The surface this binder covers is a greasy strip with a charged rim. Leucines and an isoleucine from helices near the two ends of the target chain form the strip, while lysines and glutamates line its edges. The target is a winged helix-turn-helix transcriptional regulator from Archaea, and the binder is a 64-residue minibinder.

Target sequence: MKNELLILKALADETRLKIVELLIEGEKCVCEIFPYIKRTQSTISLQLEVLKKAGILDSKKQGRKVYYFISNNKIYSILELLGIKTDKKNKNNGNNKDYKNKTYKK

Starting binder sequence: SSAYEEFEELAKRNPKQAERLLRFARRQVRIFRAASGEDASDGELDELVDALYEIMVTVLRRLQ

This is the structural model for those sequences.
Amino acid sequence: MKNELLILKALADETRLKIVELLIEGEKCVCEIFPYIKRTQSTISLQLEVLKKAGILDSKKQGRKVYYFISNNKIYSILELLGIKTDKKNKNNGNNKDYKNKTYKK
Amino acid sequence: SSAYEEFEELAKRNPKQAERLLRFARRQVRIFRAASGEDASDGELDELVDALYEIMVTVLRRLQ
Repeated sequence: MKNELLILKALADETRLKIVELLIEGEKCVCEIFPYIKRTQSTISLQLEVLKKAGILDSKKQGRKVYYFISNNKIYSILELLGIKTDKKNKNNGNNKDYKNKTYKK
Repeated sequence: SSAYEEFEELAKRNPKQAERLLRFARRQVRIFRAASGEDASDGELDELVDALYEIMVTVLRRLQ
């Protein structure tokens, strides 16, 4: 399976895995990612592009900033199996919109 | 290659996490075989196993 292998290869890097982990709780711009990683901003930008090309992340412009977010729900399952906790997303709302939208969503 | 050897070294320091990672890796191999059949090319399986050891080592290094 070509797409699965690309995902695993993209996650097999300390910097890229940390970036994905930081994005578990929600979208972040490079300025919010940079303080947690001991690499240059140019290196972080390159790793973000690798993660986008692998289908792990996507980006959106919001105001003057570009925000990155996990765009593939399979990633949360992979992170859980790797022993990385993902429950911050599940704890956003006690009565969250995902629960209601689950019955509504097509 | 050396990802396998590095995994064995790191696993000694974090045996519980290494076992979790091995369960993850075995699951990925099962999924791959089910999707491709047993006759999937040996090269594709080798690539998968290599990638699995690389990600497992990556995770274990973070725990050190």

Every statement about binding here comes from computed structures and computed rankings, not from laboratory measurement.

At the outset, two binder helices did the work. On helix 2, F24 sat against target residues L8, I78, L81 and L82, with L21, R20 and R27 close by and A35 near M1. On helix 3, E47 and L52 met L5 and L8, I55 and V59 reached L82, T58 lay over D13, E14 and L17, and R62 paired with E21.

## Step 1: L21W

Binder residue L21, on helix 2, rested against target L82. This mutation put a large aromatic ring in its place. It was predicted to be damaging, and the starting design remained the current lead. W21 did touch more of the target, reaching I78, L81 and L82, but R20, F24 and R27 each lost a contact nearby. The ring was probably too bulky for the space and displaced its neighbours.

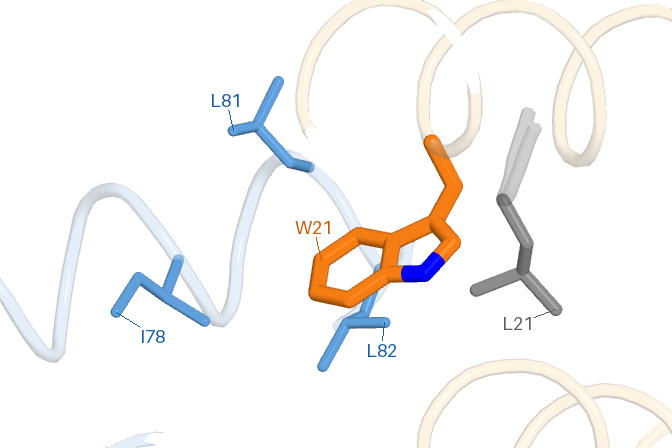
L21W in close-up, with the old side chain in gray, the new one in orange and target residues I78, L81 and L82 in blue. Here and below, any dashes link polar atoms that lie close in one sampled model; the description keeps to bonds found in a majority of the models.

## Step 2: A35I + T58K

A35, late in helix 2, touched target M1; T58, on helix 3, lay against D13, E14 and L17. One mutation enlarged a small nonpolar side chain, and the other introduced a positive charge near two acids. Predicted affinity fell sharply for the pair, so neither was kept. The model did not settle on a reliable placement for the binder, so there are no contacts to explain the drop, and the two mutations cannot be judged separately.

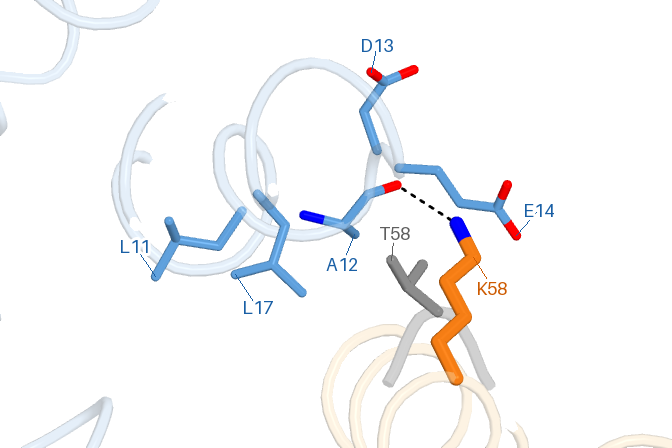
T58K, from the A35I + T58K pair, shown with target residues L11, A12, D13, E14 and L17.

## Step 3: R20Y

R20, on helix 2, packed against target G83. Tyrosine exchanged its long charged chain for a polar aromatic ring. The change was predicted to be highly damaging, and the lead stood. Y20 hydrogen-bonded to the backbone of E80 and L81 and packed on L81 and L82, while R27 lost its hold on L81. New contacts did not bring a better prediction; the ring may have crowded R27.

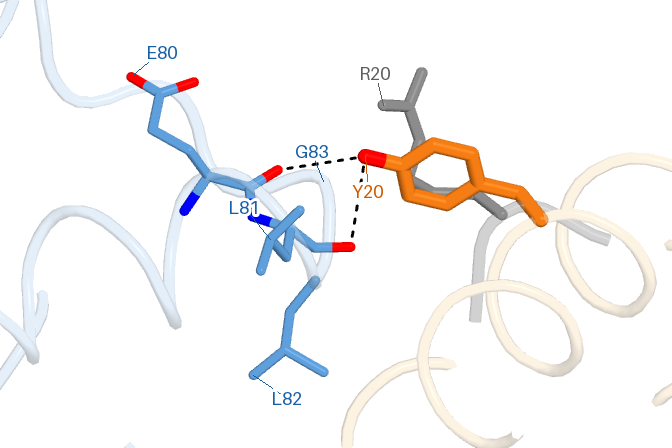
R20Y beside target residues E80, L81, L82 and G83.

## Step 4: I55V

I55 sat mid-helix 3 against target L11, A12 and L82. Valine kept the nonpolar character but was one carbon smaller. This was predicted to be advantageous, and I55V became part of the current lead. V55 held all three contacts and added L8. A slightly smaller side chain probably suited this close-packed, greasy spot better.

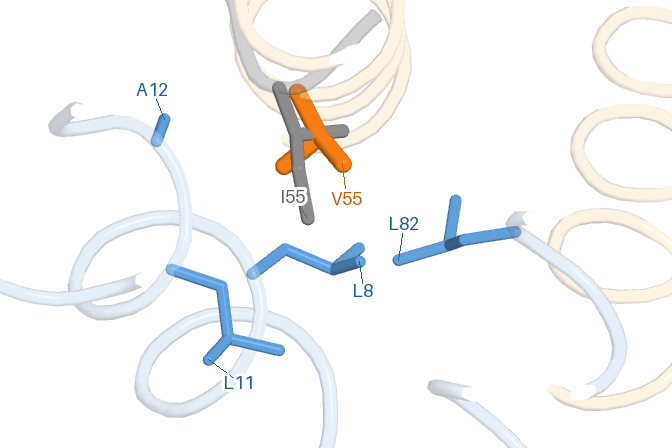
I55V among target residues L8, L11, A12 and L82.

## Step 5: T58I

In the new lead, T58 packed on target A12, D13 and E14. Isoleucine replaced its hydroxyl with more hydrocarbon. Predicted affinity rose, and T58I was carried forward too. I58 touched the same three residues, while Q28 gained L8, I31 gained E4 and E44 gained K2; V55 let go of L8. The likely benefit was extra nonpolar surface at the interface, though the contacts gained elsewhere may also have mattered.

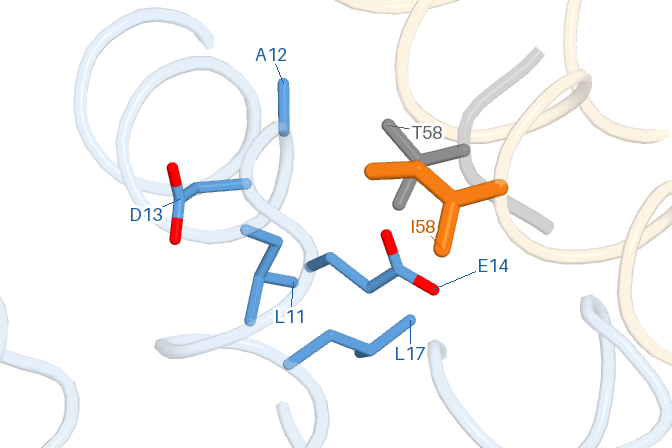
T58I near target residues L11, A12, D13, E14 and L17.

## Step 6: A51K

A51, a small residue on helix 3, packed on target L8 and K9. Lysine added length and a positive charge. It was predicted to be strongly damaging and was dropped. K51 still lay on L8 and K9, and E47 gained a contact with K9, but Q28 lost L8. A likely problem was setting a second positive charge beside K9 and a greasy leucine.

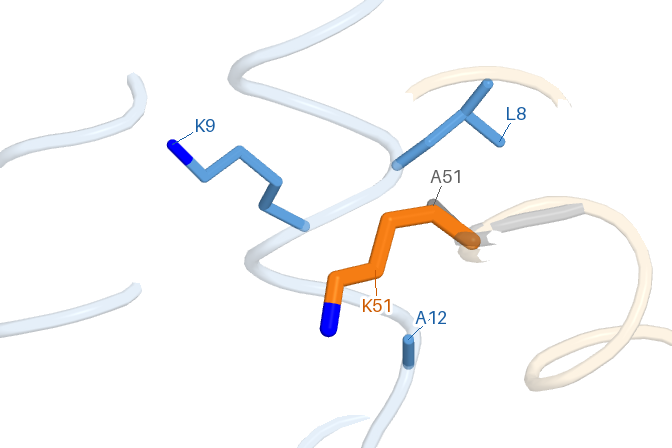
A51K with target residues L8, K9 and A12, the old binder laid onto the new pose.

## Step 7: I58R

I58, introduced in step 5, covered target A12, D13 and E14. Arginine brought a long, positively charged chain to the same place. Predicted affinity fell a long way, and I58 stayed. No trustworthy placement emerged, so the contacts offer no explanation. It seems that nearby acids alone were not enough to make a positive charge welcome here.

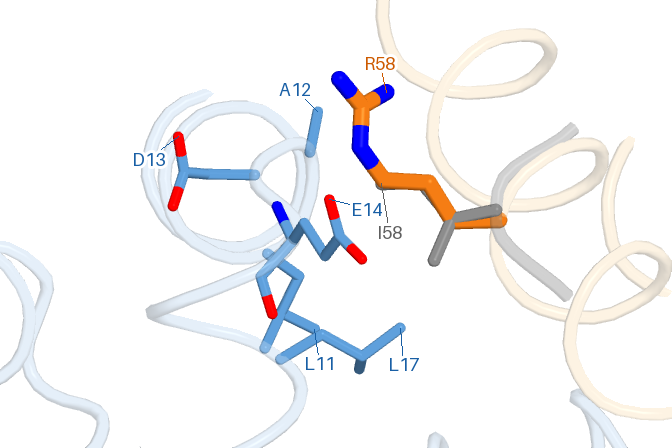
I58R facing target residues L11, A12, D13, E14 and L17.

## Step 8: E54M

E54, on helix 3, only grazed target A12. Methionine removed its negative charge and kept a similar length. The mutation was predicted to be severely damaging, leaving the lead unchanged. M54 grazed A12 just as before. Elsewhere Q28 gained L81 and F32 gained M1 and E4, but L21 lost L82 and F24 lost both I78 and L82. That loosening around F24 fits the decline, though how position 54 caused it is unclear.

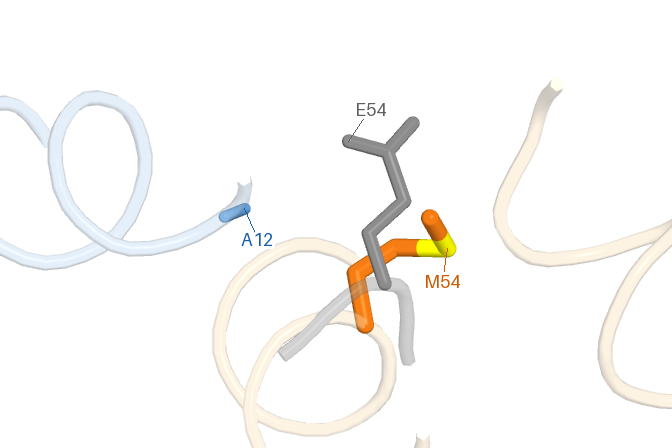
E54M next to target residue A12.

## Step 9: E54A

The same glutamate, still just brushing target A12, was now cut back to alanine, losing both charge and length. Predicted affinity again fell heavily, and E54 was retained. A54 met A12 as lightly as before, but E44 lost its contact and salt bridge with K2. Both replacements at 54 removed the negative charge, which may therefore matter, yet the local contacts do not show why.

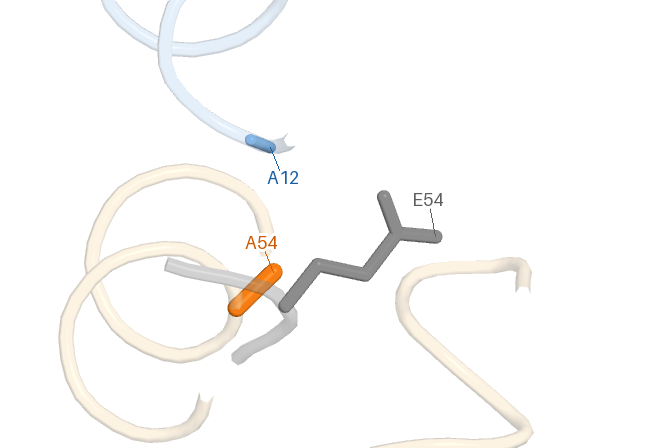
E54A next to target residue A12.

## Step 10: S36L

S36, near the end of helix 2, had no steady contact with the target. Leucine offered a larger, nonpolar side chain. It was predicted to be tolerated, with affinity essentially unchanged, and was not carried forward. L36 reached M1, the backbone of F32 hydrogen-bonded to E4, and L48 also touched E4. These additions seem to have been worth little at this edge.

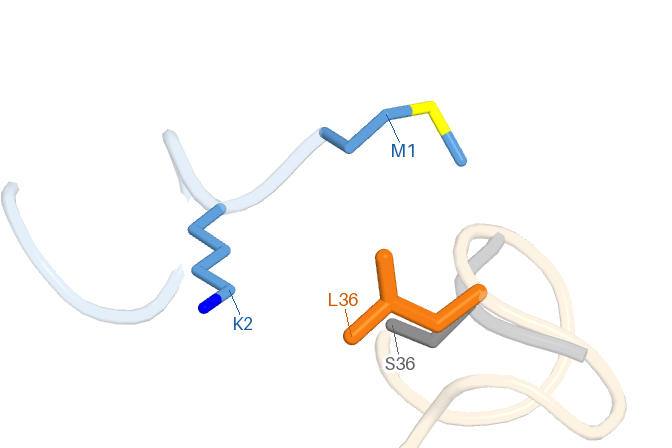
S36L near target residues M1 and K2, the old binder laid onto the new pose.

## Step 11: R62Y

R62, toward the end of helix 3, packed on target L17 and formed a salt bridge with E21. Tyrosine gave up the positive charge for an aromatic ring. It was predicted to be damaging, so R62 remained. Y62 moved onto E14, and I58 picked up L17. Loss of the charge pairing with E21 is the plainest explanation.

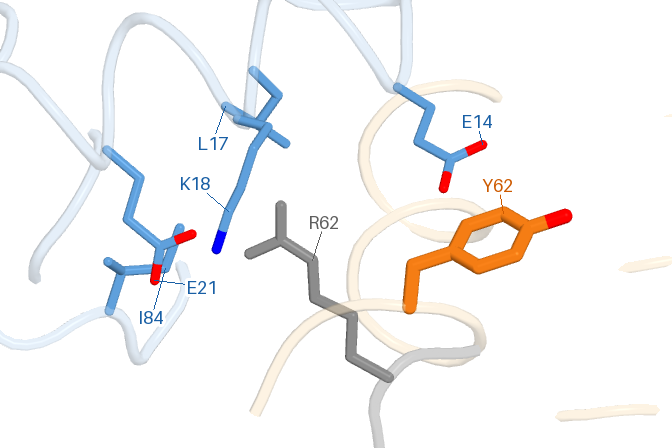
R62Y around target residues E14, L17, K18, E21 and I84.

## Step 12: F24Y

F24, on helix 2, was packed among target I78, L81 and L82. Tyrosine kept the ring and added a hydroxyl. Predicted affinity dropped steeply, and the lead held. Y24 touched L8, L81 and L82 but not I78. Q28, I31 and E44 lost contacts with L8, E4 and K2, and R62 came near the like-charged K18. A polar group probably fitted poorly in this greasy pocket.

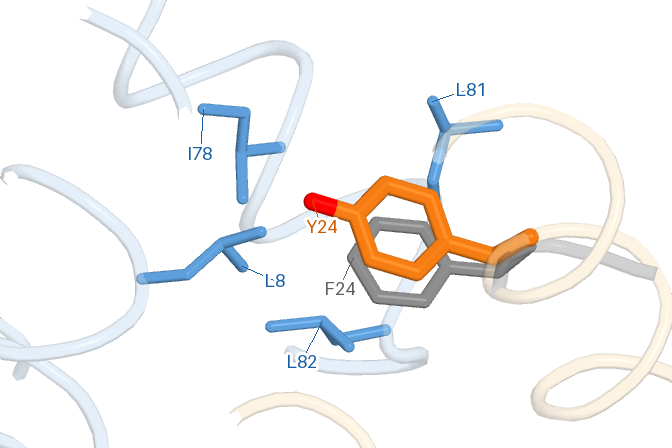
F24Y between target residues L8, I78, L81 and L82.

## Step 13: F32M + E47D

F32, on helix 2, lightly touched target M1 and L5; E47, on helix 3, packed on L5 and formed a salt bridge with K9. One mutation removed a ring, and the other shortened an acid. Together they were predicted to be damaging, and both were set aside. M32 only brushed M1, while D47 kept L5 but lost the salt bridge. Q28, I31 and E44 also lost contacts. The shorter acid may have fallen short of K9, but the pair cannot be untangled.

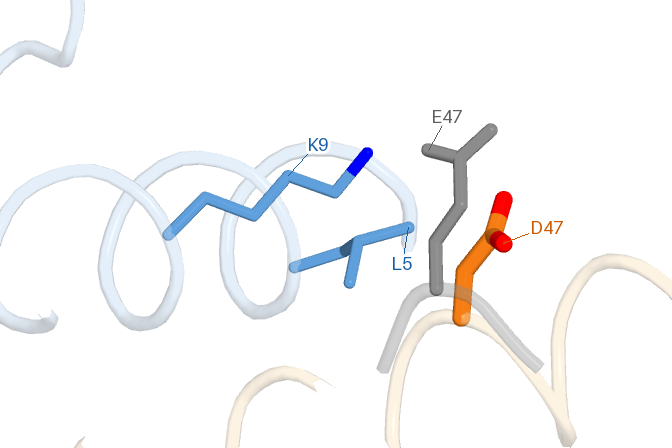
E47D, from the F32M + E47D pair, with target residues L5 and K9.

## Step 14: L48F

L48, on helix 3, packed on target L5. Phenylalanine supplied a bigger, flat nonpolar group. The swap was predicted to be very damaging and went no further. F48 spread over E4, L5 and L8, but Q28 lost L8 and E44 lost K2. The extra bulk probably disturbed the neighbouring fit.

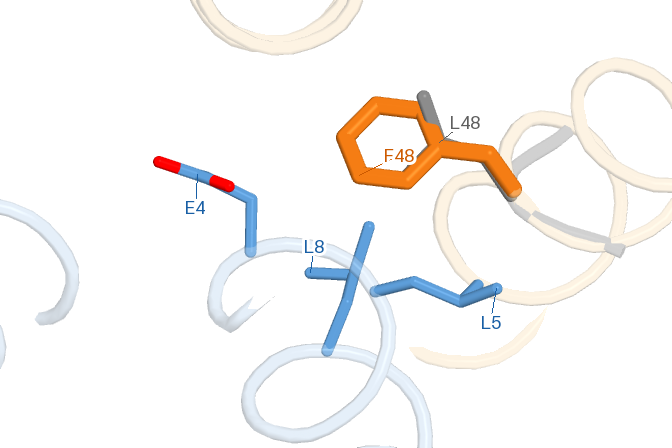
L48F against target residues E4, L5 and L8.

## Step 15: F24M

Position 24 came up again, its phenylalanine still packed on target I78, L81 and L82. Methionine stayed nonpolar but gave up the ring. Predicted affinity fell far below the lead, and F24 was kept. M24 held L81 and L82 but missed I78, and Q28 lost L8. A flexible chain probably filled the pocket less well than the ring.

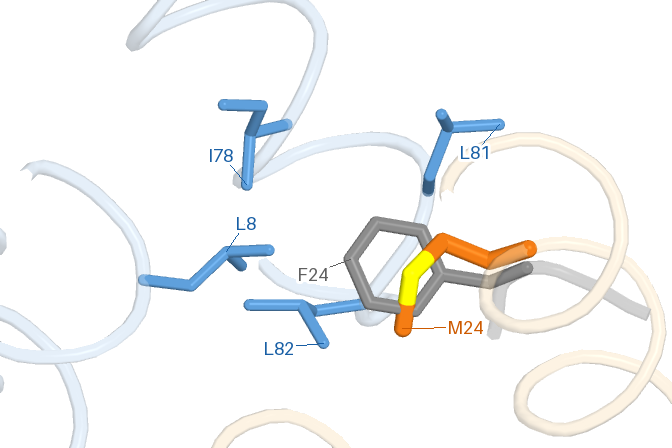
F24M between target residues L8, I78, L81 and L82.

## Step 16: I58Y

I58 still covered target A12, D13 and E14. Tyrosine brought a larger ring with a polar hydroxyl. This was predicted to be greatly damaging, and isoleucine stayed. Y58 packed on E14 and L17 and hydrogen-bonded to E21, but left A12 and D13, and E47 lost L5. The larger side chain seems to have reached past the surface that isoleucine covered.

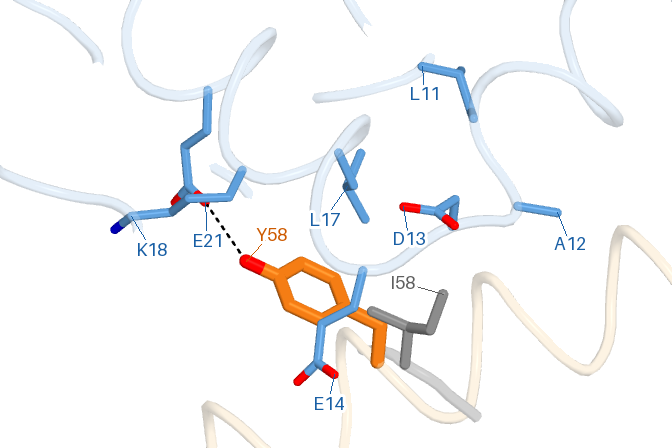
I58Y with target residues L11, A12, D13, E14, L17, K18 and E21.

## Step 17: Q28S + A35E

Q28, on helix 2, lay on target L8, and A35 touched M1. One mutation shortened a polar side chain; the other added a negative charge. The pair was predicted to be advantageous, and both entered the lead. S28 hydrogen-bonded to E4. E35 hydrogen-bonded to the backbone of N3 and E4 and formed a salt bridge with K74, despite lying near the like-charged E4. F24 regained L8, while E47 lost L5. The new polar and charged pairings probably helped, but the two shares cannot be separated.

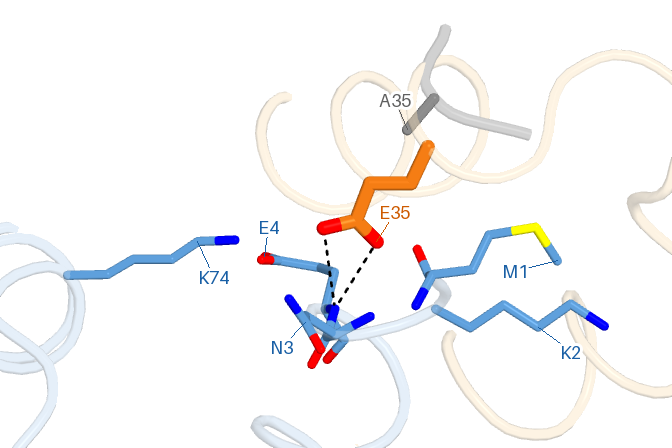
A35E, from the Q28S + A35E pair, near target residues M1, K2, N3, E4 and K74.

## Where the design ended

The last lead was the best overall, carrying I55V, T58I, Q28S and A35E. It was predicted to be far better than the starting design, with a confidently modelled interface.

Final binder sequence: SSAYEEFEELAKRNPKQAERLLRFARRSVRIFRAESGEDASDGELDELVDALYEVMVIVLRRLQ

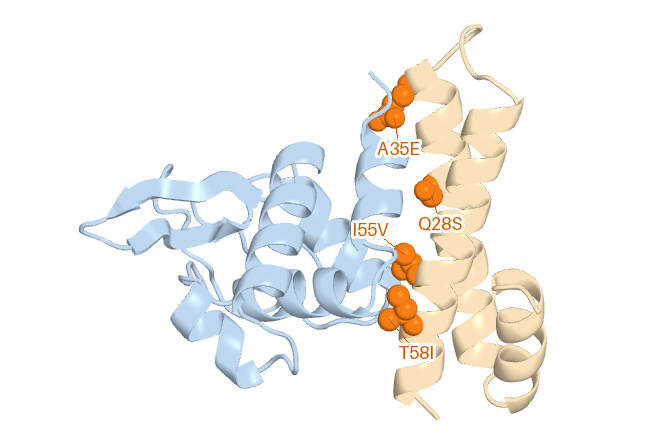
The whole final complex, with the target in pale blue, the binder in pale orange and the side chains that differ from the start as orange spheres.

## What this target wants from a binder

The predictions favor a nonpolar core with charges kept to the rim. Position 24 carries much of that core and wants phenylalanine against L8, I78, L81 and L82; neither a polar ring nor a flexible chain replaced it. Leucine is favored at 21 and 48, where larger aromatics touched more but ranked lower. Valine suits 55, and isoleucine suits 58 better than threonine, arginine or tyrosine; lysine there also fared badly, though only alongside A35I. Position 51 should stay small and uncharged.

Around the rim, the predictions favor R62 opposite E21, and arginine over tyrosine at position 20. E47 opposite K9 looks useful, but was tested only together with F32M. E35, reaching N3, E4 and K74, and S28, meeting E4, are favored as a pair. E54 is worth keeping, though the reason remains open, and position 36 appears forgiving. Above all, avoid oversized rings and misplaced positive charges on helix 3, and do not take a longer list of contacts as a sign of higher predicted affinity.